A binder for this site on a Bacillota dUTPase faced a mixed chemical problem. The target's helices presented a strip of leucine, isoleucine and methionine side chains, bordered by arginines and glutamates. Covering such a strip means fitting its greasy surface while leaving the nearby charges either a partner or access to water.

Target sequence: MHLKPEEIYSKFNEVNIKIKIPKGLLLLLIRQINRHLEVLRYEEGVIDDFAIHENIANTEMIMTKVLILMAEPYNRKEILLELNIAEFLVLRECVHLNLQLMGMHNQKYQDFVRQIESIYSMLNKKDIKEYRDYINNYKENRATLN

Starting minibinder, 77 residues: MRDRPLRELLEVAKKFFENRSRNGDFDKDLEDAFKILFSFLYRINYEEAREFAEEFLVEAERSGNPKMVKLLERLLR

The predicted pose of the binder on its target:
Amino acid sequence: MHLKPEEIYSKFNEVNIKIKIPKGLLLLLIRQINRHLEVLRYEEGVIDDFAIHENIANTEMIMTKVLILMAEPYNRKEILLELNIAEFLVLRECVHLNLQLMGMHNQKYQDFVRQIESIYSMLNKKDIKEYRDYINNYKENRATLN
Amino acid sequence: MRDRPLRELLEVAKKFFENRSRNGDFDKDLEDAFKILFSFLYRINYEEAREFAEEFLVEAERSGNPKMVKLLERLLR
Repeated sequence: MHLKPEEIYSKFNEVNIKIKIPKGLLLLLIRQINRHLEVLRYEEGVIDDFAIHENIANTEMIMTKVLILMAEPYNRKEILLELNIAEFLVLRECVHLNLQLMGMHNQKYQDFVRQIESIYSMLNKKDIKEYRDYINNYKENRATLN
Repeated sequence: MRDRPLRELLEVAKKFFENRSRNGDFDKDLEDAFKILFSFLYRINYEEAREFAEEFLVEAERSGNPKMVKLLERLLR
């Protein structure tokens, strides 16, 4: 059964992915997400389209969720972050950019990266491509009405 | 389009201030996280974020937390 592009877009915003985060990584993730958001907002000043706004919105939602989790009183070493697929893809991008820049000394961070890649490996790559094509061409997709 | 949860972030700001500043455990990483939180609040609703910062400043002065007072004064500048 083939999903239409708008159905794939809707699915990517509704599916819930559960990610375990060591408490000690929360502040690192906040800084990584904030750095990514700064880049996106700079790019928004150059390219103001649907795709950049979607990317900013997803990044802001991830930041909001992590900040909420940081505020919780807890006595456990790991906490649960719940994302939809669109948010997960942005988180993966944030992690990969910082992996290249910051070095890989932290075992907990390496384990976290492995979890992210394991989840990514289970995703349908054709659907990811169609989702990205949809948001990149949103204005053209709506303009196809006759 | 996803709604930005202003009320949830305001609750986070209150809880973060109350739990961390009272314990005196307010290191540089937590200070940076707090600044990022208020940057978000200002983008969502400048007036409400400013009102919260003013309320937090009064409370920080009452509790004798000079690091928090200094931070909030800079945010209210």

All structures and binding outcomes here were computed, and none was checked by experiment. In the starting model, the binder met the target with its first two helices. Each new design was made from the best one so far, the incumbent, and compared with it.

## Design 1: D29T+L30I

D29T+L30I was predicted to weaken binding. Both helix 2 residues had rested against target L27, and D29 had also formed a salt bridge with target R31. Threonine gave up that charge, and both new side chains branch close to the backbone, which helices tend to dislike. Either could have mattered, but the variant could not be placed reliably on the target.

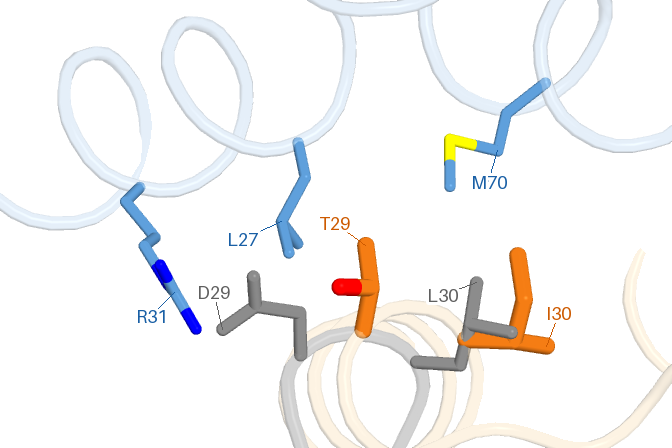
D29T+L30I beside target L27, R31 and M70, with old side chains in gray, new ones in orange and target residues in blue. These views use one predicted model apiece and draw its polar contacts as dashes; a bond that most other predictions lack is treated as absent in the text.

## Design 2: D3G

D3G left predicted binding essentially unchanged. Neither aspartate nor glycine made a lasting contact with the target from this spot early in helix 1, so the side chain appeared dispensable. The starting design remained the incumbent.

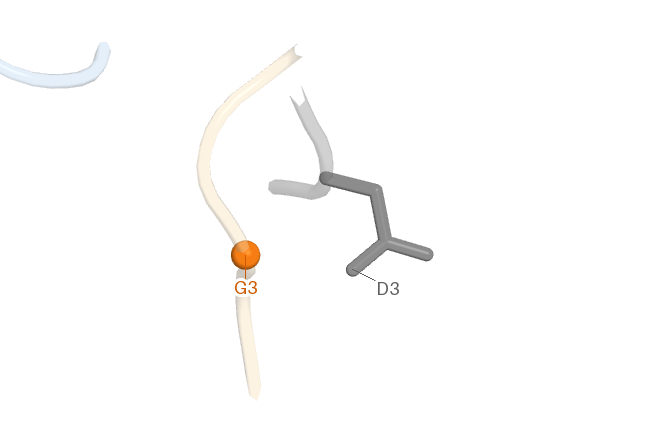
D3G, with no target residue near enough to draw.

## Design 3: V12W

With V12W, modelled binding weakened. The valine in helix 1 had nestled against target L67 and I68, whereas the tryptophan variant had no dependable bound arrangement. Tryptophan is also hydrophobic, but its double ring was probably too large for the space.

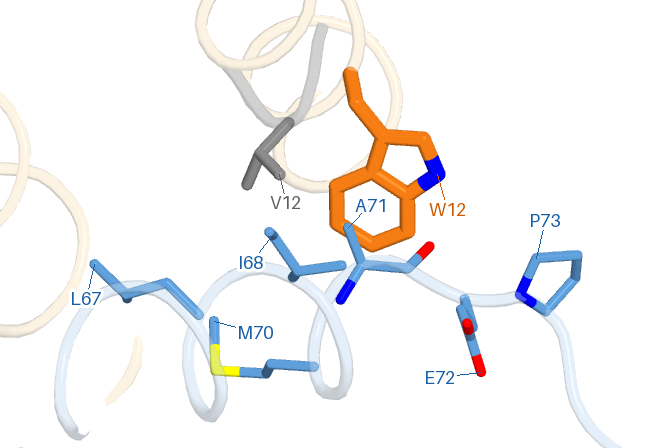
V12W laid onto the earlier design's pose, near target L67, I68 and M70 through P73.

## Design 4: F16M+D29L

F16M+D29L weakened predicted binding. In the incumbent, F16 on helix 1 lay against target M70, while D29 touched target L27 and paired with R31. The model could not settle on a placement for the variant. Losing the aromatic ring, the negative charge or both might have been responsible.

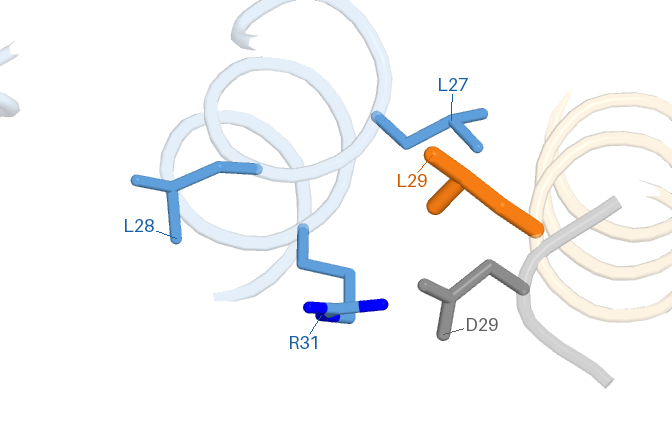
D29L laid onto the earlier design's pose, beside target L27, L28 and R31.

## Design 5: L9T+D29W

The computed effect of L9T+D29W was weaker binding. Threonine shortened the helix 1 side chain that had covered target T64, and tryptophan replaced the acidic partner of target R31. The new contacts were too uncertain to read. Every replacement of D29 had now accompanied a setback, although always alongside another substitution.

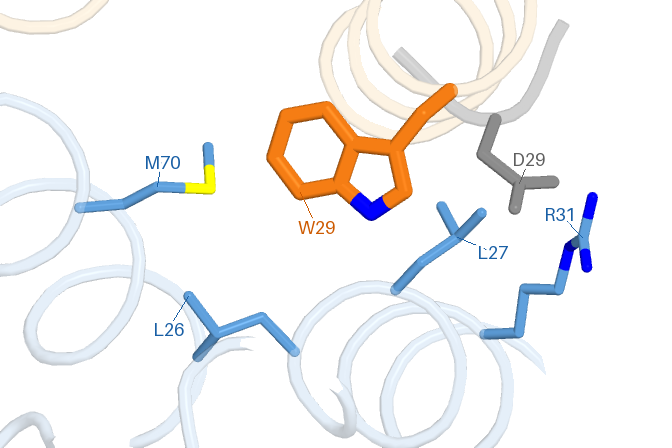
D29W among target L26, L27, R31 and M70.

## Design 6: I36N

I36N made little difference to predicted binding. On helix 2, isoleucine had contacted target I30, N34 and M63. Asparagine instead hydrogen-bonded to target N34 and R41 and touched target L37.

The binder also shifted. Its M1 reached target M61, and its F16 and F17 met target L67, while its F40 left target L37 and M63 and its R43 no longer lay against target R41. Gains and losses apparently cancelled, and the substitution was not kept.

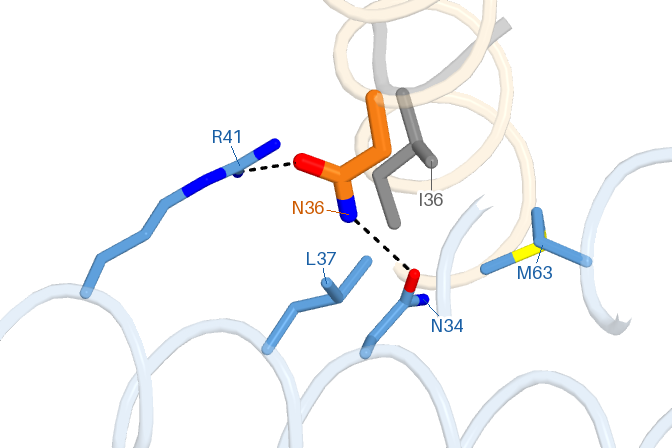
I36N with the old binder laid onto the new pose, near target N34, L37, R41 and M63.

## Design 7: P5M+R20I+D32E

P5M+R20I+D32E was predicted to strengthen binding greatly. In helix 1, proline had only grazed target T64, whereas methionine lay against target E60. R20I removed a positive charge that had sat near target K23, though the isoleucine found no regular partner. In helix 2, D32 had made no consistent contact, but glutamate, one carbon longer, reached target L27 and formed a salt bridge with R31. Binder R2 also gained a salt bridge to target E60.

Better packing, less repulsion and new charge pairs were all plausible contributors, and their shares could not be separated. All three substitutions passed into the new incumbent.

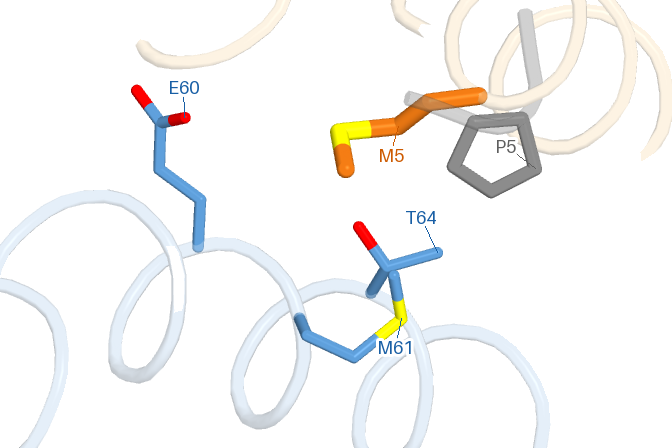
P5M beside target E60, M61 and T64.

## Design 8: R2K+L9K

R2K+L9K sharply weakened modelled binding. Lysine kept the positive charge at binder position 2 but lost the salt bridge to target E60, perhaps because it lacks arginine's reach and broad hydrogen-bonding tip. At position 9, a hydrogen bond to target T64 replaced leucine's packing there. That bond may have been poor payment for partly burying a charge, though either helix 1 substitution could have caused the drop.

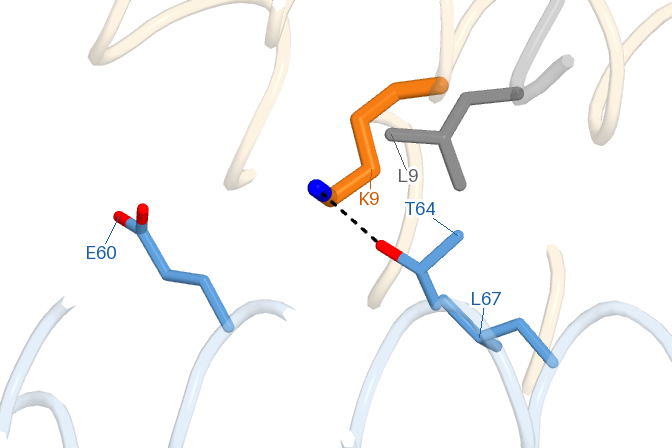
L9K near target E60, T64 and L67.

## Design 9: N19R

N19R was predicted to strengthen binding. Asparagine, late in helix 1, had only brushed target A71. Arginine hydrogen-bonded to the backbone of target M70, A71 and E72 and rested against P73.

Here a target helix gave way to a loop. Such helix ends expose carbonyl oxygens, which probably suited a long, positively charged hydrogen-bond donor. As the only substitution, N19R could be credited with the gain, and it was carried forward.

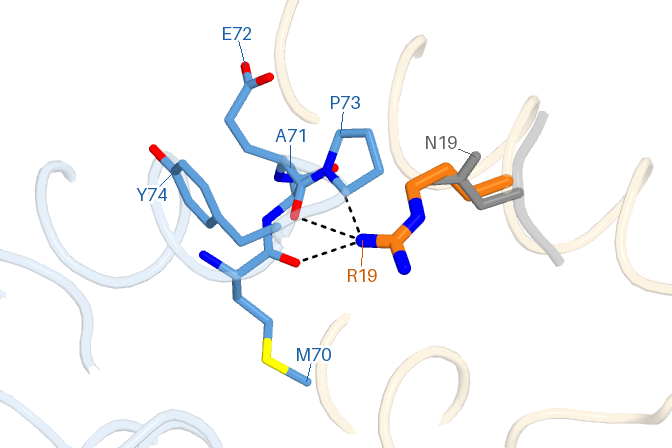
N19R alongside target M70, A71, E72, P73 and Y74.

## Design 10: V12T+S21H

With V12T+S21H, computed binding strengthened. Threonine, close to valine in size and shape, kept the contact with target I68 but lost the one with L67. Further along helix 1, neither serine nor histidine engaged the target at position 21. Binder M5 also lost touch with target M61, and binder F16 with target L67. These contacts did not explain the improvement, and neither substitution was tested alone. Both joined the incumbent.

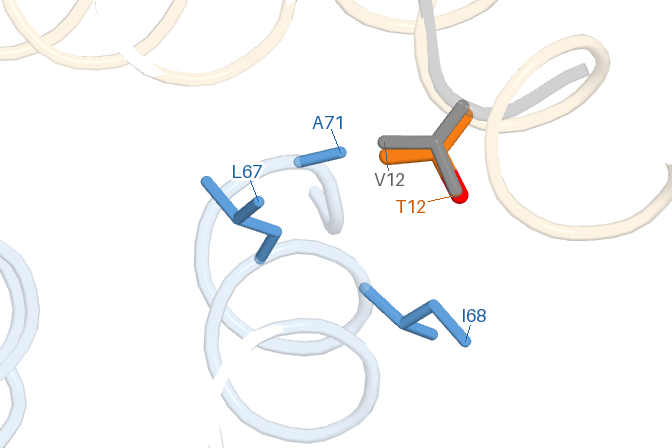
V12T next to target L67, I68 and A71.

## Design 11: R43K

R43K had no clear effect on predicted binding. The helix 2 arginine had leaned on target R41, putting two positive charges close together. Lysine kept the packing without that close approach of charges, while binder E8 lost its contact with target I68. Any relief was apparently small or offset, and the incumbent kept R43.

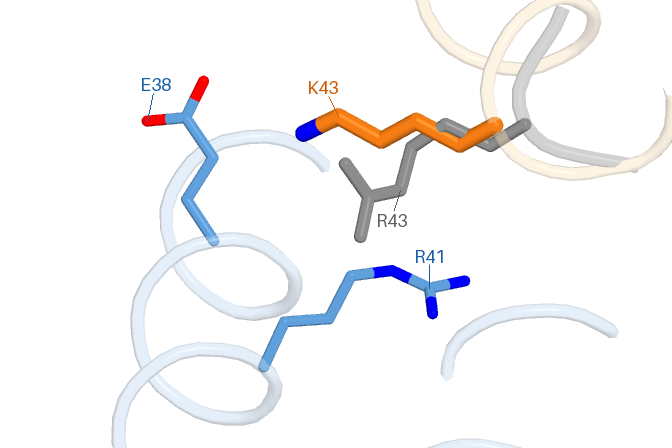
R43K near target E38 and R41.

## Design 12: V69I

Predicted binding held steady with V69I. This position lay in the binder's helix 4, away from the interface, and neither side chain engaged the target. The extra carbon was not adopted.

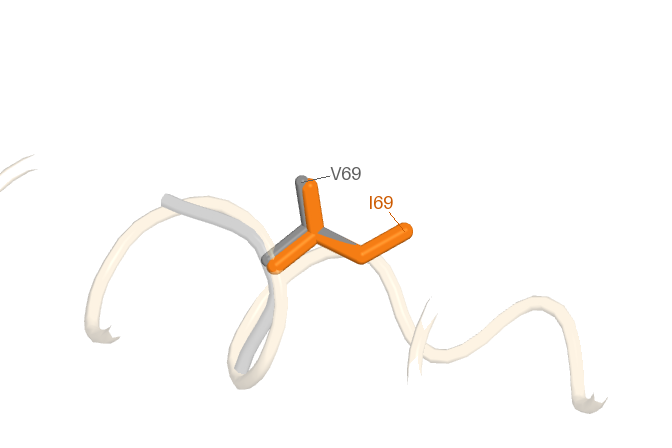
V69I, with no target residue within drawing range.

## Design 13: E8A+F26K+F40H

E8A+F26K+F40H left modelled binding about where it was. In helix 1, glutamate had lain against target I68, while alanine only skimmed T64 and I68. Binder loop position 26 had no stable contact before or after. In helix 2, histidine preserved phenylalanine's contacts with target E60 and M63 but lost target L37, suggesting that another flat ring could do much of the job. The incumbent stood.

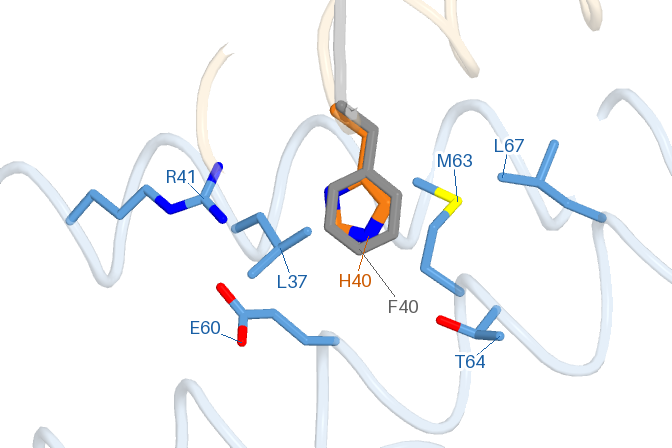
F40H among target L37, R41, E60, M63, T64 and L67.

## Design 14: D25G

D25G was predicted to be roughly neutral for binding. Neither residue held a contact with the target from this binder loop, and loops often accommodate glycine. The substitution was set aside.

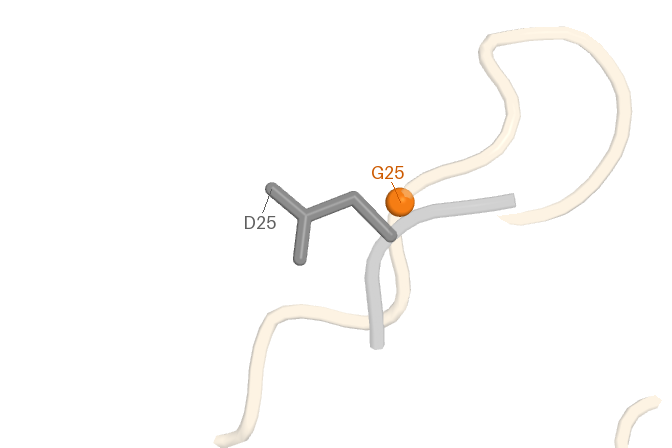
D25G, with no target residue close enough to show.

## Design 15: R2S+R19E+E32V

R2S+R19E+E32V was predicted to weaken binding severely. Serine lost the salt bridge to target E60, although it also removed a positive charge near target R41. Glutamate at position 19 could not donate arginine's hydrogen bonds to the target backbone and lost the P73 contact too. Valine still touched target L27 but could not pair with R31. Elsewhere, binder M5 came away from target E60, and binder T12 from target I68.

Losing several polar anchors together probably explained the drop, though their individual costs were unknown. None of the substitutions was kept.

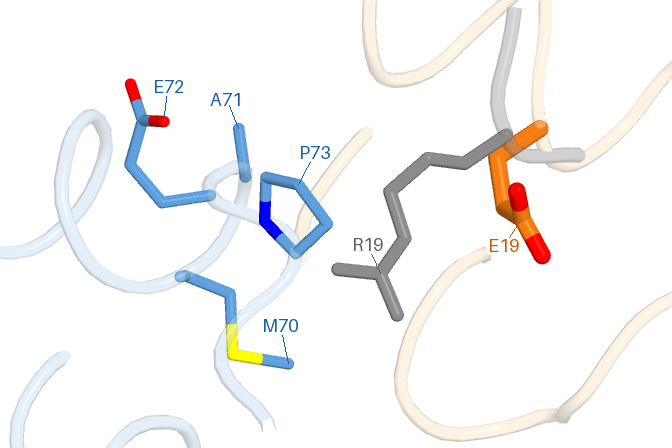
R19E beside target M70, A71, E72 and P73.

## Design 16: E8A+P66E

E8A+P66E produced no appreciable change in computed binding. Alanine again reduced the contact with target I68 to a light touch, and position 66 in helix 4 had no persistent contact with either side chain. Together with design 13, this suggested that binder E8 contributed little. The incumbent was retained.

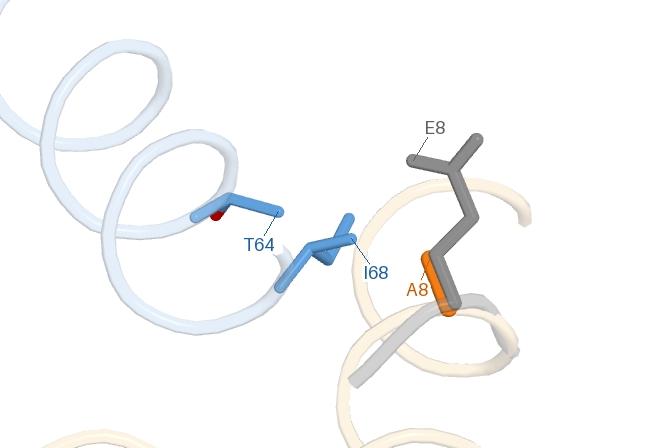
E8A near target T64 and I68.

## What the target wanted

The best design overall was design 10, which carried P5M+V12T+N19R+R20I+S21H+D32E. Its predicted binding was far stronger than that of the start, and its interface was modelled with confidence.

Final sequence: MRDRMLRELLETAKKFFERIHRNGDFDKDLEEAFKILFSFLYRINYEEAREFAEEFLVEAERSGNPKMVKLLERLLR

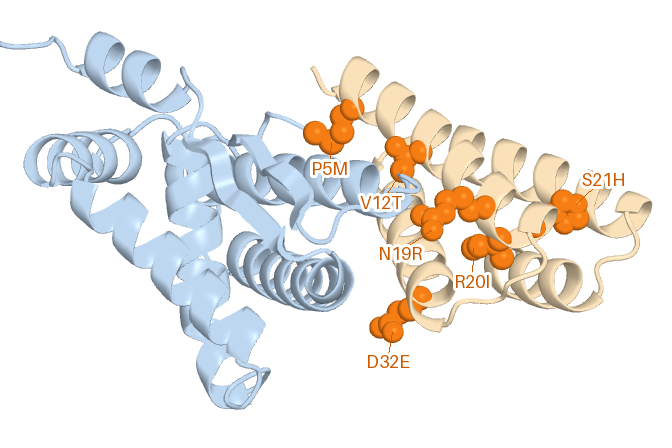
The whole final complex, with the target in pale blue, the binder in pale orange and side chains that differ from the start as orange spheres.

The predictions favored two helices laying mostly nonpolar side chains along the site. On binder helix 1, M5 and L9 covered target T64, T12 met target I68, and F16 met target M70 and A71. On helix 2, A33, I36 and L37 covered target M70, I30 and L67 respectively, with F40 against target L37, E60 and M63. Binder position 12 suited a small branched residue, and some polarity was tolerated at positions 36 and 40.

Around that core, the predictions favored long charged side chains with specific partners. The clearest case was arginine at binder position 19, bonding to the backbone at the end of a target helix. Arginine at 2 for target E60 and glutamate at 32 for target R31 were supported only by combined substitutions, as were methionine at 5 and removal of the positive charge at 20.

The predictions argued against tryptophan at binder position 12 and against stripping the charged anchors. Less certainly, they disfavored polar replacements for L9 and the loss of D29. Most substitutions away from the interface left predicted binding unchanged.